# Designing a minibinder against a Pseudomonadota metal-binding protein

The target was a metal-binding protein from Pseudomonadota, possibly a single domain of it.

Target sequence: MSRNRLIKCLSGGLLAAYSLSALAAPTIDVHSDPNCGCCSDWVAHLEEAGFDVNHHRDGDVRAIKMANGVSPELASCHTALVDGYVIEGHVPASDIKRLLEERPDVVGLTVPGMPHGSPGMETGRVDDYAVLSWTRNDSPPAIFSEYTQ

Starting binder: QLTIEELKEEIKKYFGYEPEKVFQDENYVIFRVEKDNGTVVYVVFSKKEGYGSNSFMAYYVPEGMTDEEAVEYILEQLRYSESR

Backbone model:
Amino acid sequence: MSRNRLIKCLSGGLLAAYSLSALAAPTIDVHSDPNCGCCSDWVAHLEEAGFDVNHHRDGDVRAIKMANGVSPELASCHTALVDGYVIEGHVPASDIKRLLEERPDVVGLTVPGMPHGSPGMETGRVDDYAVLSWTRNDSPPAIFSEYTQ
Amino acid sequence: QLTIEELKEEIKKYFGYEPEKVFQDENYVIFRVEKDNGTVVYVVFSKKEGYGSNSFMAYYVPEGMTDEEAVEYILEQLRYSESR
Repeated sequence: MSRNRLIKCLSGGLLAAYSLSALAAPTIDVHSDPNCGCCSDWVAHLEEAGFDVNHHRDGDVRAIKMANGVSPELASCHTALVDGYVIEGHVPASDIKRLLEERPDVVGLTVPGMPHGSPGMETGRVDDYAVLSWTRNDSPPAIFSEYTQ
Repeated sequence: QLTIEELKEEIKKYFGYEPEKVFQDENYVIFRVEKDNGTVVYVVFSKKEGYGSNSFMAYYVPEGMTDEEAVEYILEQLRYSESR
């Protein structure tokens, strides 16, 4: 007679397989001046990509940049916050999704200025630009993504 | 409102180099910063009510531009954003 028929309880570790659902769309808090049209166009780009966006037009954007480590070298027209990351300027939604998936040890991402062809700057001209990441230390910003013609 | 001298002092504290004002109108001041390694950045300060007011933006322009060309390149982007 097989000895195994009495030992069903010994064969089991109960492993609960937790299926993580597809990530919920995180909320992005965007801070801009009231009349920044390209900032509003960027917000629309994020919403189309599935983000929930709170767009704040009444804050002190300079103070928000300073409080979040956005130095003049990194600065653009708007500053956004998502899941403890800073998103400065016209960063493509795909790079924000990659940032939130990979969760590198950085302060955030920036696209300095308002490059032609970046999200919200669809001027009819497309120039090369990069998405940079930065840290709190003195290391120079690093390339996170490049958009070349 | 920050004065030109106050703006230069803030830029110099961050970059470690003396900025040069290369453009000013009623809405914007643009400074050139050249680092020892030859890197040039243009720093825009907006005075425009309701559009980037009292904040900085950094621009890295295509290589080979004069300051006059870089200023016009930057102003094109600012005008687009303003017209939105």

Every structure and binding outcome described here was computed, and none was measured.

## The binder's second helix and flanking loops

Trial 1 introduced F45Y+R84F, and the predicted bond with the target was weaker than in the starting design. The binder's terminal R84 had formed a salt bridge with target D41. Phenylalanine packed against target G37, C38 and D41 but could not pair with the charge, a plausible cost. Binder position 45, which had only grazed target R62, made no steady contact as tyrosine. Both mutations were dropped.

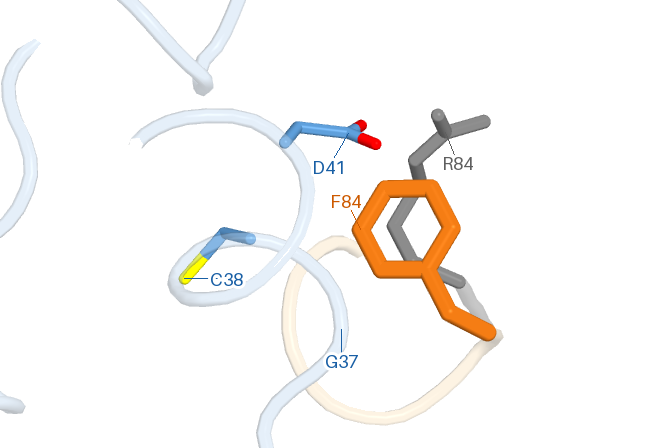
R84F is shown beside target G37, C38 and D41, with the old side chain gray, the new one orange and target residues blue. Throughout, dashed lines are the polar contacts of just the one model drawn; the text goes by what most predictions agree on, which may be fewer bonds.

In trial 2, Q77A made for a better predicted binder. In the binder's second helix, Q77 had lain against target M114, H116 and M121, whereas alanine touched only M114. Elsewhere, binder Y59 gained packing on M114, and binder P62 and Y73 on target D127. Removing a long polar side chain may have let its neighbors settle closer. This variant became the running best.

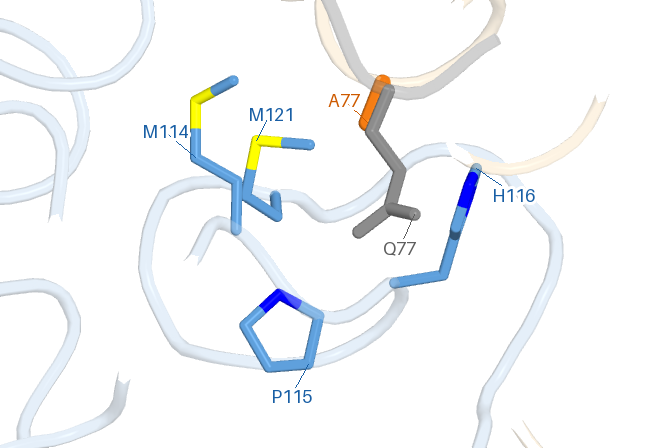
Q77A is shown with target M114, P115, H116 and M121.

In trial 3, G50H+A58I sharply reduced predicted binding. Binder A58, in the fourth strand, had made backbone hydrogen bonds with target A75 and G113, which isoleucine scarcely reached. Its branched side chain may have held the backbones apart. The loop mutation G50H also lost a backbone hydrogen bond, to target N35, so either change could have been responsible. Neither was kept.

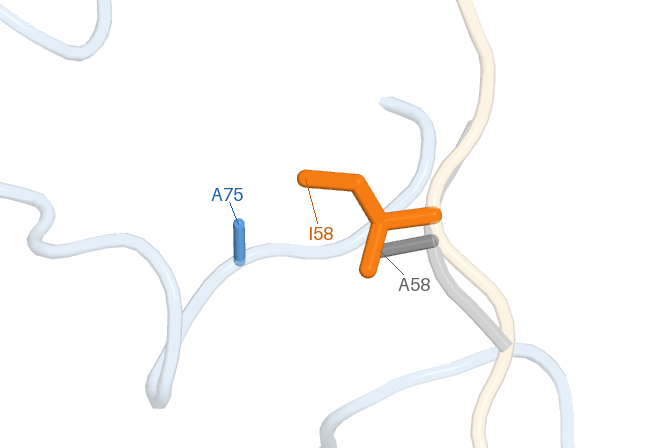
A58I is shown near target A75, with the old binder superimposed on the new pose.

In the Y60I+R84Y variant of trial 4, the modelled bond was far weaker than in the running best. Binder Y60, just past the fourth strand, had packed on target P112 and hydrogen-bonded to the backbone of target E73; isoleucine merely brushed E73. Tyrosine at binder position 84 still touched target G37 but gave up the D41 salt bridge. Both losses probably mattered, and the pair was discarded.

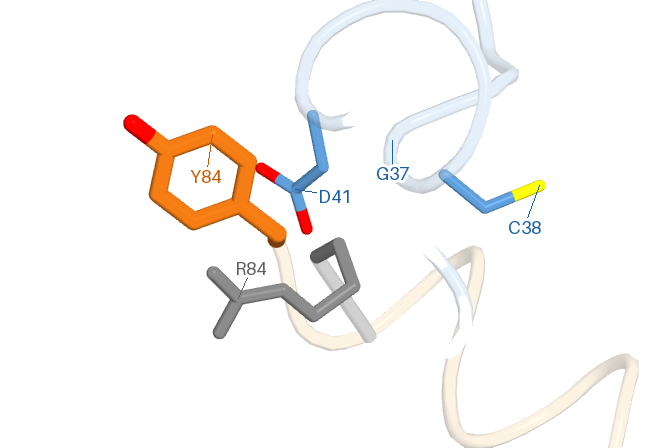
R84Y is shown with target G37, C38 and D41.

Trial 5, F15H+S81L, gave a worse predicted binder. In the binder's first helix, histidine kept F15's contact with target E73 but lost the nonpolar ring of target P72. In the second helix, leucine reached target C36 but lost S81's packing on target C38 and its backbone hydrogen bond with target G37. The extra bulk may have displaced the helix end. The running best stood.

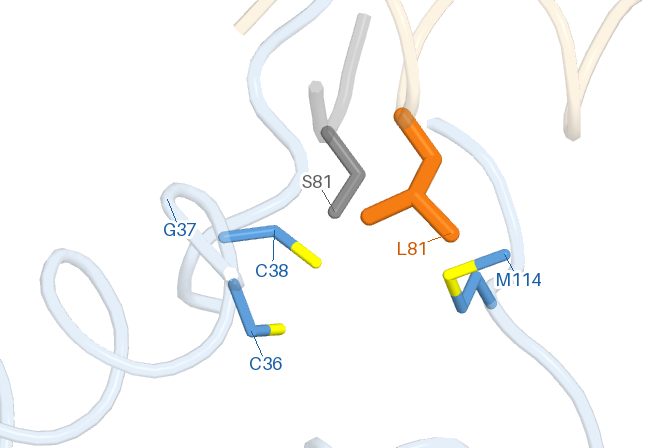
S81L is shown with target C36, G37, C38 and M114.

## The central strand and its surroundings

In trial 6, M57V+Y59F boosted predicted binding. Both positions lay in the binder's fourth strand. Valine retained methionine's contacts with target S76 and G113 while giving up C77 and M114, and phenylalanine packed on target G113 and M114 as tyrosine had. Binder S81 gained a hydrogen bond to the backbone of target C38, although binder G50, Y51 and P62 lost contacts. Valine favors strands and phenylalanine suits a nonpolar patch, but the contacts did not clearly explain the gain. Both mutations joined Q77A in the running best.

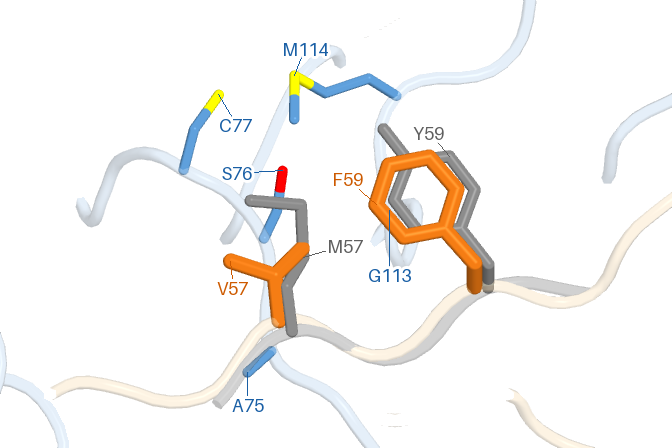
M57V+Y59F is shown with target A75, S76, C77, G113 and M114.

With N54F+P62W in trial 7, the computed bond was weaker than in the running best. Both binder loop positions had made only marginal contact. Phenylalanine now packed on target C77 and M114, tryptophan packed on target D127, and binder E76 gained a salt bridge with target R125. These additions did not explain the decline, which might have come from altered loop shapes. The mutations were dropped.

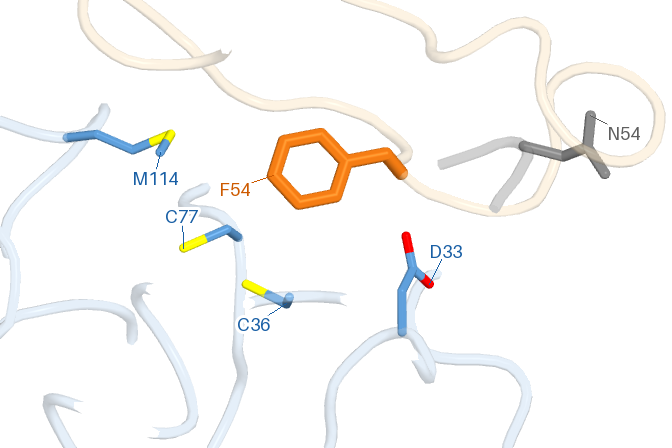
N54F is shown with target D33, C36, C77 and M114, with the old binder superimposed on the new pose.

Trial 8, K35R+F59P, made for a much worse predicted binder. Arginine in the binder's second strand preserved the salt bridge with target E73. Proline, however, traded F59's packing on target G113 and M114 for P112, and the nearby binder residues F56 and V57 lost target P72 and S76, respectively. Proline lacks a backbone NH and fits strands poorly, making it the likelier cause. Neither mutation was retained.

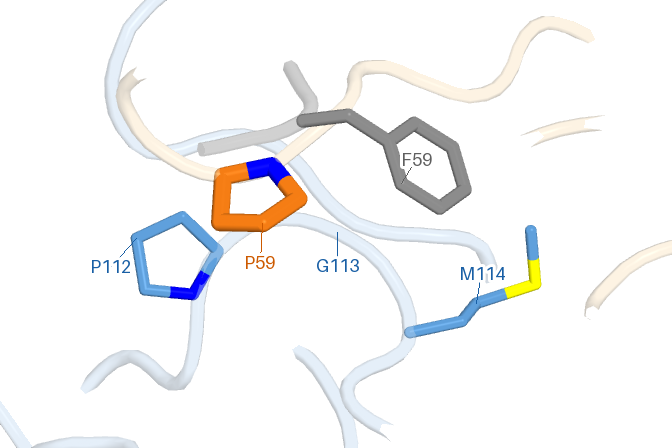
F59P is shown with target P112, G113 and M114.

## The ends of the helices and the nearby strands

In trial 9, Y80E reduced predicted binding. Near the end of the binder's second helix, Y80 had packed on target M121, E122 and T123 and hydrogen-bonded to the E122 backbone. Glutamate kept only T123. Losing the broad ring, and placing a negative charge near an acidic residue, probably outweighed new contacts made by binder R84. Tyrosine stayed.

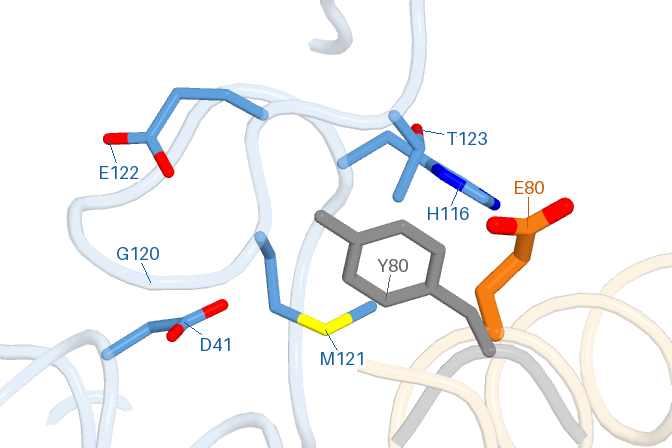
Y80E is shown with target residues including M121, E122 and T123.

In the E10L+R84A variant of trial 10, the predicted bond was weaker than in the running best. Each mutation removed a salt bridge: binder E10, in the first helix, had paired with target R62, and binder R84 with target D41. Leucine made no steady contact, while alanine kept only target G37. The pair was set aside.

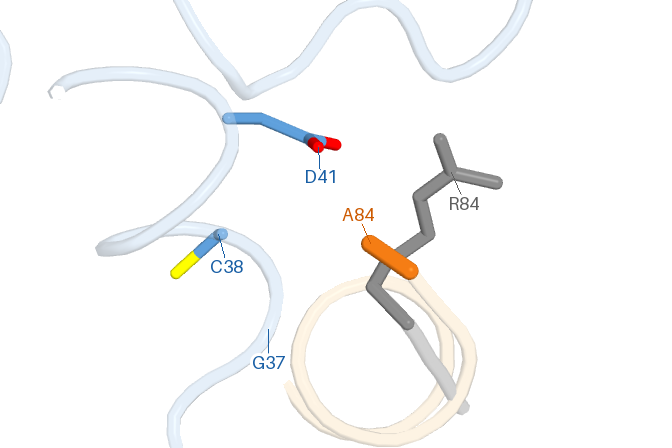
R84A is shown with target G37, C38 and D41.

Trial 11, E10L+G52I, left the binder about unchanged in predicted strength. The salt bridge to target R62 disappeared again, and binder loop position 52 went from grazing target D33 and G59 to no steady contact. This suggested that binder E10 was dispensable and that R84A had caused most of the previous decline. The running best was kept.

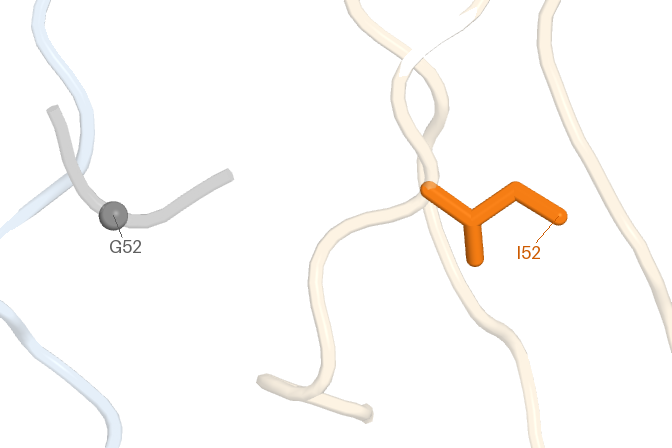
G52I is shown with the old binder superimposed on the new pose and no target residue close enough to draw.

In trial 12, F45N+V57Y greatly reduced predicted binding. Binder position 45 made no steady target contact before or after. At binder position 57, tyrosine kept target S76 and reached C77 and M114, but lost G113. The ring may have crowded the strand, or asparagine may have disturbed the binder's own packing; the trial could not separate these possibilities. Both were rejected.

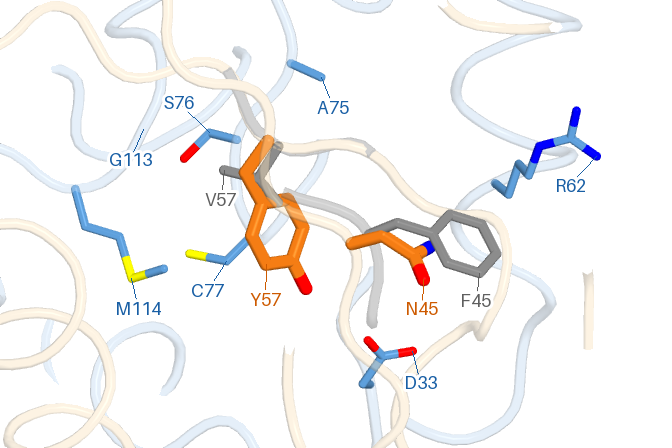
F45N+V57Y is shown with target residues including S76, C77, G113 and M114.

With S81F in trial 13, the modelled bond was far weaker than in the running best. Phenylalanine packed on target C36, C38, C77 and M114 and kept the backbone hydrogen bond with target G37, but lost serine's hydrogen bond to the C38 backbone. Together with the leucine variant, this suggested that the cysteine-rich site preferred a small polar residue to added nonpolar surface. Serine was retained.

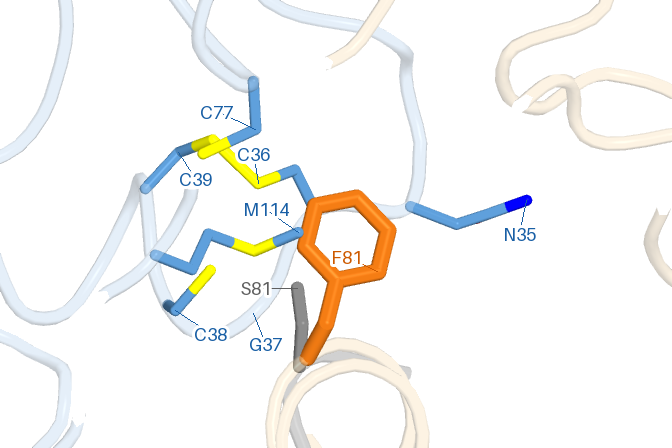
S81F is shown with target residues including C36, G37, C38, C77 and M114.

## The face around target K65 and P72

Trial 14, S55N+F56Y, made for a better predicted binder. At the start of the binder's fourth strand, S55 had simply rested on target R62. Asparagine hydrogen-bonded to target D33, K65 and the C77 backbone, and packed on V61. Tyrosine kept F56's contact with target P72, added R62, K65 and A75, and hydrogen-bonded to the V70 backbone. Binder Y14 also gained a hydrogen bond to target E73. These well-matched polar groups probably drove the gain, though neither mutation was tested alone. Both entered the running best.

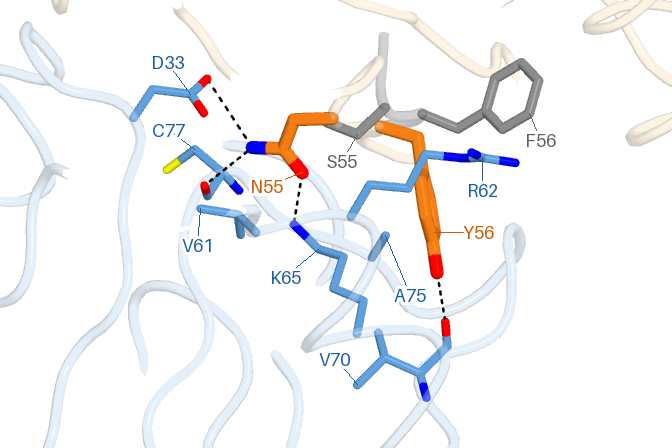
S55N+F56Y is shown with target D33, V61, R62, K65, V70, A75 and C77.

In trial 15, Y56S+A58N sharply reduced predicted binding. Serine lost the contacts of binder Y56, only skimming target A75 and S76. Asparagine at binder position 58 hydrogen-bonded to the target E73 backbone and kept the backbone bond with target G113, but lost the one with A75. Binder Y14 also lost its hydrogen bonds. Removing the ring and enlarging the alanine could each have loosened this face, and neither change was kept.

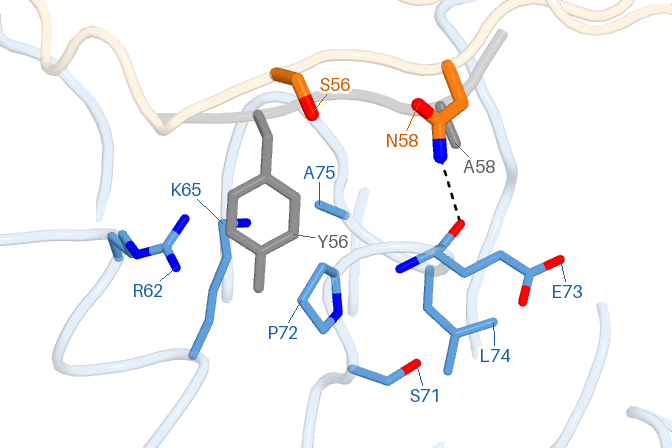
Y56S+A58N is shown with target residues including R62, K65, P72, E73 and A75.

In the Y14F+V57M variant of trial 16, the predicted bond was about as strong as in the running best. Phenylalanine in the binder's first helix lost hydrogen bonds to target S71 and E73 but still packed on S71, P72 and E73. Methionine at binder position 57 kept target S76 and C77 and lost G113. Unless the effects cancelled, the hydroxyl mattered little and position 57 tolerated either residue. The running best stood.

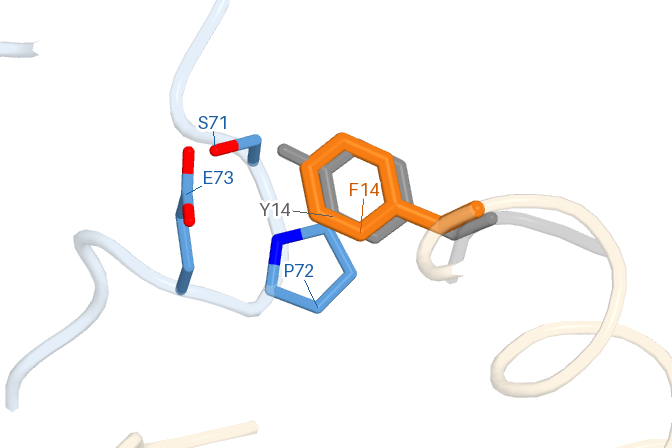
Y14F is shown with target S71, P72 and E73.

## The complete interface

The best design came from trial 14 and carried S55N+F56Y+M57V+Y59F+Q77A. It was predicted to bind far better than the starting design, with a confidently modelled interface.

Final binder: QLTIEELKEEIKKYFGYEPEKVFQDENYVIFRVEKDNGTVVYVVFSKKEGYGSNNYVAFYVPEGMTDEEAVEYILEALRYSESR

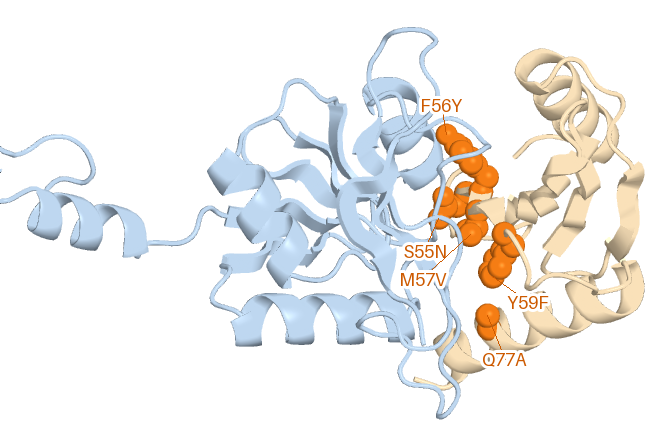
The whole final complex is shown with the target pale blue, the binder pale orange and the side chains that differ from the start as orange spheres.

The predictions favored an interface built on the binder's fourth strand. There, N55 supplied hydrogen bonds to target D33 and K65, and Y56 laid a ring against target P72 while bonding to the V70 backbone. Binder position 57 accepted valine or methionine, and a small A58 accompanied backbone pairing with target A75 and G113. Binder F59 and Y60 placed aromatic rings against target P112 to M114.

Along the binder's second helix and tail, the models favored a small A77, an aromatic Y80 against target M121 to T123, a small polar S81 beside target C38, and a positive R84 opposite target D41. Binder E10 and the Y14 hydroxyl appeared less important.

The predictions argued most directly against glutamine at binder position 77, glutamate at 80 and bulk at 81. Paired mutations also cautioned against enlarging 58, placing tyrosine at 57 or proline at 59, and removing the rings at 56 and 60 or the charge at 84. Extra packing alone was a poor guide to predicted binding.